# Side-chain swaps in a nanobody against an AIG1-type G domain

The target was an AIG1-type G domain-containing protein from Cyprinoidei.

Target sequence: MEEDLRIVLLGKTRSGKSSSGNTILGRNVFIVSNYAGPTTRQCLKERTTTGANDISVIDTPGLFHTAMSEKHLKAEIEKSLQMSAPGAHVFLLVIRLGRFTEEEKNTVKWIQENFGEDVKRFTMLLFTGADHLNKPLEEFLQENHELQTLVADYEGRYHAFNNVENNDQAQVNELLEKINNSVVEINKGYYTTEMFKKTQRKTFMIKLLKIIGVLTLTYVLYKKGRFWQKVTYICKQSY

Starting nanobody, numbered sequentially rather than by an antibody scheme: QVQLQESGGGLVQAGGSLRLSCAASGNTISTSVMGWYRQAPGKEREFVAAIPWDGSTKYADSVKGRFTISRDNAKNTVYLQMNSLKPEDTAVYYCASLIGTYWGQGTQVTVSS

This is the structural model for those sequences.
Amino acid sequence: MEEDLRIVLLGKTRSGKSSSGNTILGRNVFIVSNYAGPTTRQCLKERTTTGANDISVIDTPGLFHTAMSEKHLKAEIEKSLQMSAPGAHVFLLVIRLGRFTEEEKNTVKWIQENFGEDVKRFTMLLFTGADHLNKPLEEFLQENHELQTLVADYEGRYHAFNNVENNDQAQVNELLEKINNSVVEINKGYYTTEMFKKTQRKTFMIKLLKIIGVLTLTYVLYKKGRFWQKVTYICKQSY
Amino acid sequence: QVQLQESGGGLVQAGGSLRLSCAASGNTISTSVMGWYRQAPGKEREFVAAIPWDGSTKYADSVKGRFTISRDNAKNTVYLQMNSLKPEDTAVYYCASLIGTYWGQGTQVTVSS
């Protein structure tokens, strides 16, 4: 009854996230669009129908989608984590090659801030769009210092998909082997909705403490300013 | 073709120190993300530390504050300084390029209690 592996897809709009889900499942169940405008507005869970492993894939809304507020996005992420109950074994952070911009870097930062530091050990990078490169993938990665740093941040846990040839079982089997060896067997556990909620509460508390700190500093500077005003006033009257 | 040769492993008492070295040949490491992994008996190979081209460092939680990764690009060599060693650190240590699957042959580190 319970799946052998529960995968949650994360990524920016147009990263190849939903296409990668279809490649993993070996069938076209997630809607994919090449046009501007959102295709994934709600989380969807799909499950393998054949094969040796019982795998579920949860597709999420694209991060930083302009038609969706941050509050709505967080609600959908929480829903995706509930769909992955008792928890997600792995997150695939999908990144389209050739378009690693400030927006993609902000996506990575947003995930760490909102999911917490522990999310990294449950996360593997999944690069898409390698078929559009004019050189081998690994040569491209070695020439891109920002992607090198990203790979190091995720402890070398990465894989690449060619979603044009989504019937290629070899790339899927290799991904599943990497997930098992570098994530599932290392962690012996999963990322839960409670872990996400705990991070949300911690992030809120940190923001509150920073606001209190700014207000305290502002008050101190205000009091210091009034002290010097009084000193100046006294000196002018002594004249 | 990049080849990686580890050295510096051995037997050490708990609380002791070792320095592992990884000499690279066939290509320069100055533009690569280099790292160390380890494999204890009956366990999967696990990440220990990484050093990207810019010298920033990343560490597994289990070794933070005790291990230091560094590189000497002139010698085409990566180092792992291991301090305050524990019996749990006993493993075969592998030098690796994190981009591309290039591994050394490994060097045994044994920490006695």

All structures and binding outcomes below were computed, not measured.

## The binder loops around target Q148 and A152

The first mutant combined V33->F (CDR1), W53->F (CDR2) and L98->K (CDR3). Binder V33 had rested on target Q148 and A152, W53 on target H145 and Q148, and L98 on target G156. Predicted binding dropped sharply. No reliable pose emerged, so the responsible swap remained unknown.

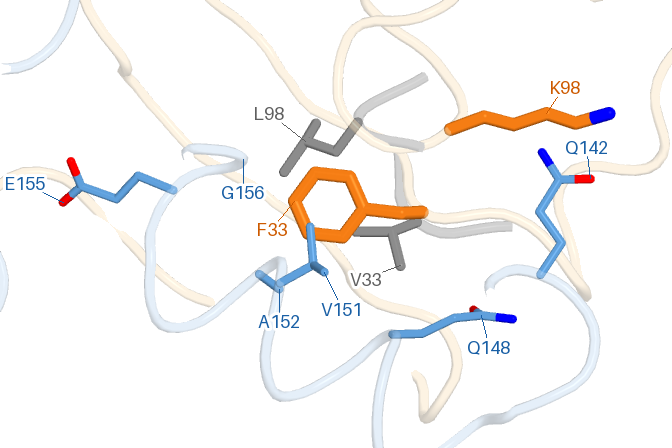
L98->K and V33->F laid onto the parent pose near target Q148, A152 and G156, with old side chains gray, new ones orange and target residues blue. These views use one predicted model apiece and draw its polar contacts as dashes; the text goes by what most predictions agree on, which may be fewer bonds.

V33->T was next paired with A50->R in CDR2 and I99->V in CDR3. Binder A50 had grazed target A152, while I99 lay against target E138, L141, Q142 and Q148. Of the two, the parent sequence was by far the better predicted binder. The mutant could not be placed confidently; arginine may have been too bulky for the space beside target A152.

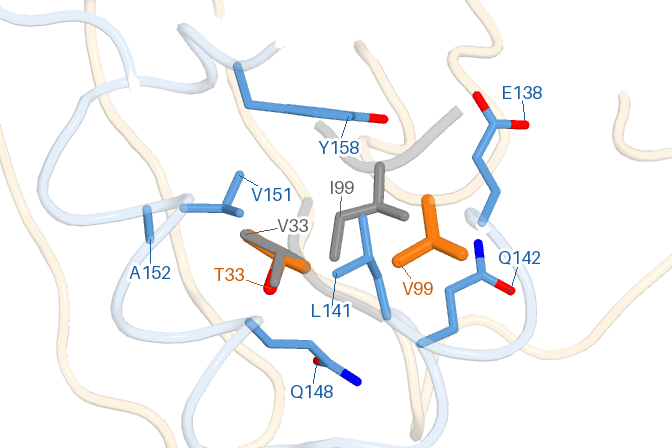
I99->V and V33->T laid onto the parent pose near target L141, Q148 and A152.

Another mutant joined I99->V to S32->L and G100->D. Binder S32 in CDR1 had brushed target Q148, and the G100 backbone in CDR3 had hydrogen-bonded to target Y158. The combination was predicted to be strongly destabilizing for binding. L32 and D100 both met target Q142. V99 touched target L141, Q148 and V151 and took over the Y158 bond, while binder V33 left target A152 and gained a backbone bond to Q148. These contacts did not explain the loss.

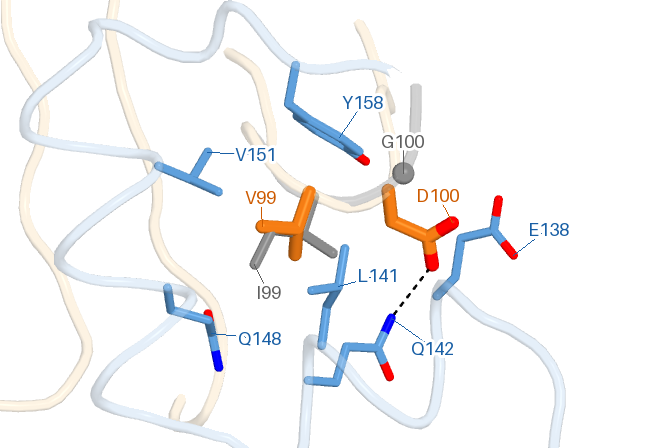
I99->V and G100->D with target L141, Q142, V151 and Y158.

L98->K then accompanied T31->Y, at a CDR1 position whose backbone had bonded to target Q148. The modelled grip was much looser than before, and no dependable pose was found. Both lysine mutants had now fared poorly, suggesting that charge was unwelcome beside target G156, although neither isolated the swap.

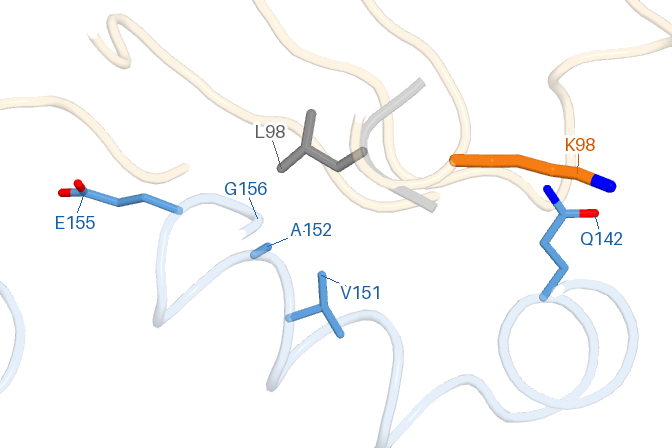
L98->K laid onto the parent pose near target V151, E155 and G156.

V33->N, P52->D and W53->Y altered binder residues lying on target H145, Q148 and A152, with P52 of CDR2 against the alanine. Once they were introduced, the predicted interaction weakened greatly. The pose was uncertain. Asparagine and aspartate were plausibly poor partners for the methyl group of target A152.

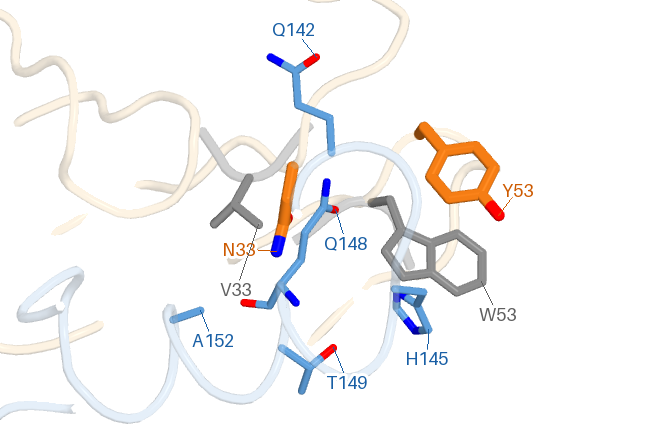
V33->N and W53->Y with target H145, Q148 and A152.

## CDR3 and the target surface from L141 to Y158

L98->M and I99->L changed the binder residues on target G156 and on the patch around target L141. Binding fell steeply in the model, leaving no trustworthy pose. Both swaps kept a nonpolar side chain, so hydrophobicity alone appeared insufficient.

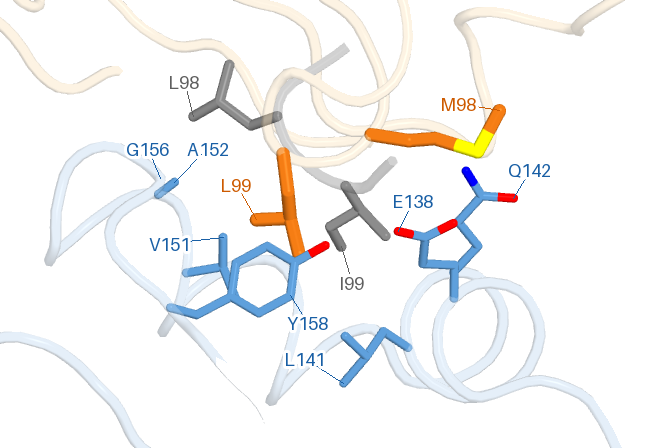
I99->L and L98->M laid onto the parent pose near target L141, G156 and Y158.

V33->L, P52->S and G100->W replaced two binder residues on target A152 and the glycine bonded to target Y158. The parent sequence was the better predicted binder, by a clear but smaller margin. L33 reached target V151 and A152, whereas S52 only skimmed A152. W100 lay on target E138 and E139 and bonded to Q142. Binder T31 switched its bonding from target Q148 to Q142, and I99 left Q142 and picked up the Y158 backbone bond. The new contacts may not have repaid the loss of proline's packing and glycine's flexibility.

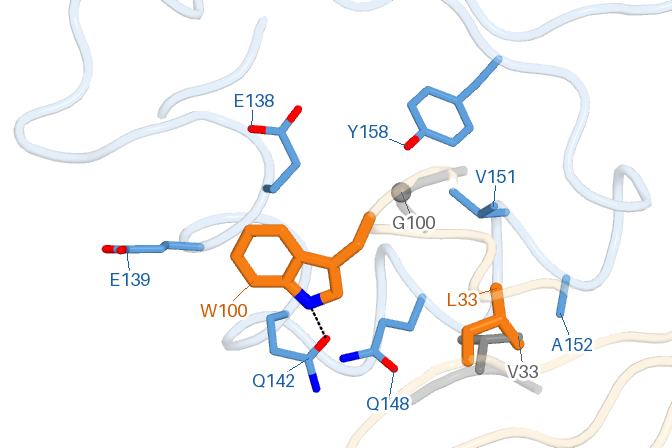
G100->W and V33->L with target E138, E139, Q142, V151 and A152.

L98->N with I99->V put a polar residue where the binder had met target G156 and shortened the side chain on target L141. The pair was computed to destabilize binding severely. No credible pose resulted, though both swaps would have reduced the nonpolar surface of CDR3.

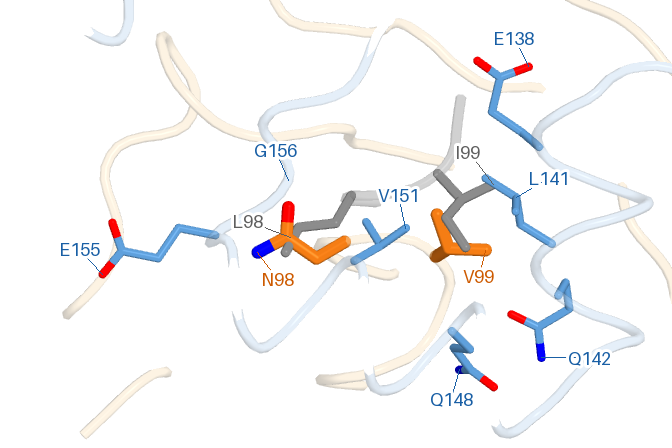
I99->V and L98->N with target L141, Q148 and G156.

P52->G, W53->P and G100->V replaced the binder residues contacting target A152, H145, Q148 and Y158. This mutant's predicted grip was far looser, and its placement was unresolved. Every swap added or removed a glycine or proline, so the loops may have changed shape.

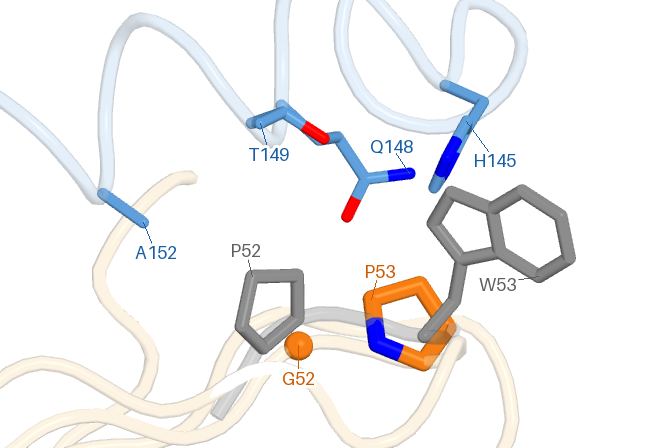
W53->P and P52->G with target H145, Q148 and A152.

T31->N, L98->I and I99->L changed the CDR1 residue bonded to target Q148 and the CDR3 pair on target G156 and the L141 patch. With these in place, the predicted interaction strengthened, and the mutant became the parent sequence. I98 covered target V151 and A152 as well as G156. L99 nestled against target L141, Q148, V151 and Y158, taking the Y158 backbone bond from binder G100. N31 made only glancing contacts. Binder S32 gained a bond to target Q142, and V33 gained a backbone bond to Q148 but left A152; binder Y37 lost its bond to target E155. Fuller coverage of the nonpolar patch probably helped. Because I99->L had fared badly beside M98, any benefit seemed to depend on the accompanying swaps.

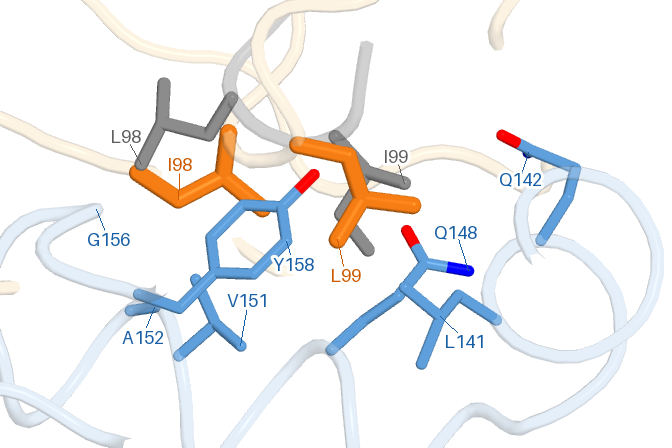
I99->L and L98->I with target L141, V151, A152, G156 and Y158.

## The loops facing target Q142 and V151

The new parent received S32->A, A50->S and L99->G. Binder S32 had bonded to target Q142, A50 had grazed target A152, and L99 had covered the patch at target L141, V151 and Y158. Computed binding dropped heavily, without a convincing pose. Removing the leucine side chain was a likely cause, although the serine hydroxyl at position 32 was lost too.

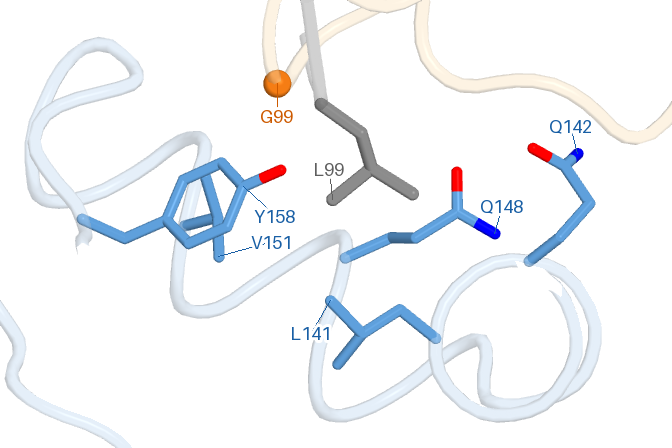
L99->G laid onto the parent pose near target L141, V151 and Y158.

S32->R, I98->L and Y102->W replaced the binder serine bonded to target Q142, the isoleucine spanning target V151, A152 and G156, and a CDR3 tyrosine at the edge of Q142. The parent sequence was much the better predicted binder. R32 still bonded to target Q142, but L98 reached only G156, and W102 made no lasting contact. Binder V33 lost its bond to target Q148, and W53 stopped packing there. Isoleucine, which branches nearer the backbone, may have fitted this pose better than leucine.

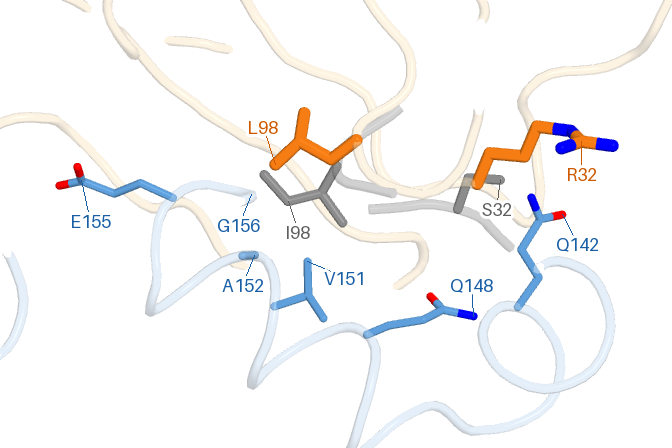
I98->L and S32->R with target Q142, V151, A152 and G156.

I98->L was also combined with V33->F, where the binder valine had both touched and backbone-bonded to target Q148. The predicted effect on binding was highly destabilizing. As with the earlier F33 mutant, no pose could be assigned confidently. The ring may have crowded the target helix, but the change at position 98 could also have been responsible.

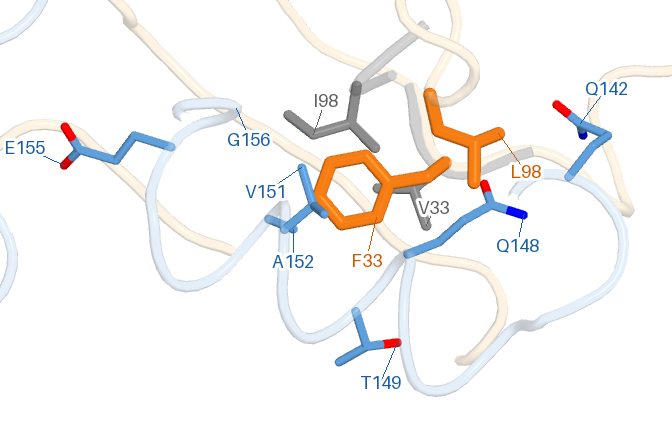
I98->L and V33->F laid onto the parent pose near target Q148, V151 and A152.

## CDR2 beside target H145 and Q148

V33->L and W53->S changed two binder residues on target Q148; the tryptophan had also packed against and bonded to target H145. The modelled grip was tighter than before, and this mutant became the parent sequence. L33 lay on target Q148 and V151, with a backbone bond to Q142. S53 bonded to target Q148 through both side chain and backbone. Binder N31 gained a backbone bond to target Q148, Y37 recovered its bond to target E155, and P52 settled on target A152. In exchange, binder S32 lost target Q142, and I98 left target V151 and A152. A small hydroxyl plausibly suited the glutamine amide while leucine took over the cover of V151, though neither swap was tested alone.

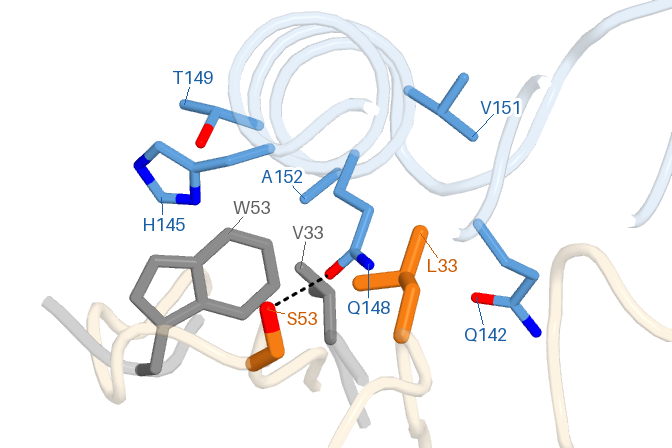
V33->L and W53->S with target Q142, H145, Q148 and V151.

S53->H, D54->Y and L99->T replaced the binder serine bonded to target Q148, a CDR2 aspartate skirting target H145 and T149, and the leucine on the L141 patch. Once they were introduced, the predicted interaction weakened markedly. The nanobody shifted: H53 only brushed target E185, T99 only brushed target N53, and Y54 found no steady partner. Binder L33 lost its bond to target Q142, and P52 and K58 came off target A152 and D153. Changing a polar and a nonpolar anchor together probably dislodged the pose.

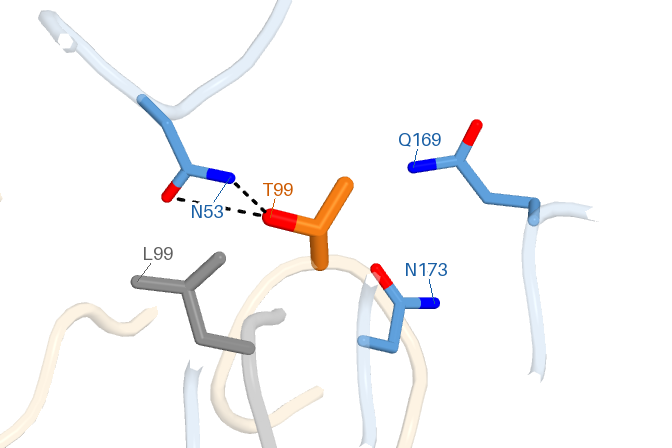
L99->T with the parent binder laid onto the new pose, beside target N53, Q169 and N173.

## The interface as a whole

The best design carried T31->N, V33->L, W53->S, L98->I and I99->L. It was predicted to bind far better than the starting nanobody, with a confidently modelled interface.

Final sequence: QVQLQESGGGLVQAGGSLRLSCAASGNTISNSLMGWYRQAPGKEREFVAAIPSDGSTKYADSVKGRFTISRDNAKNTVYLQMNSLKPEDTAVYYCASILGTYWGQGTQVTVSS

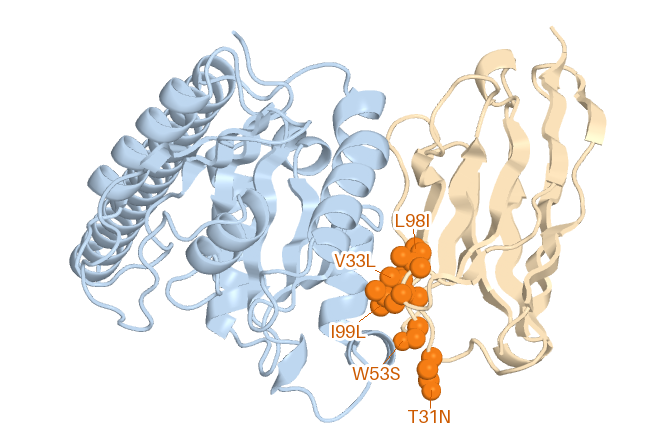
The final complex, with the target pale blue, the binder pale orange and side chains differing from the start shown as orange spheres.

The predictions favored branched aliphatic side chains over the target's nonpolar patch: binder L99 on target L141, Q142, Q148, V151 and Y158, and binder L33 on target Q148 and V151. Isoleucine was preferred at binder position 98, although its final contact was a backbone bond to target Y158. The target glutamines were best served by hydrogen bonds, Q148 from a small serine at binder position 53 and the N31 backbone, and Q142 from the L33 backbone. Compact binder A50 and P52 sat on target A152, with K58 across A152 and D153. In the framework, Y37 and F47 met target E155, and E44 lay against target N181 and E185.

The predictions disfavored mutants with phenylalanine or polar residues at binder position 33, lysine, asparagine or methionine at 98, a smaller side chain at 99, or any tested replacement of A50, P52 or G100. Since every swap came with others, these preferences applied most securely to combinations.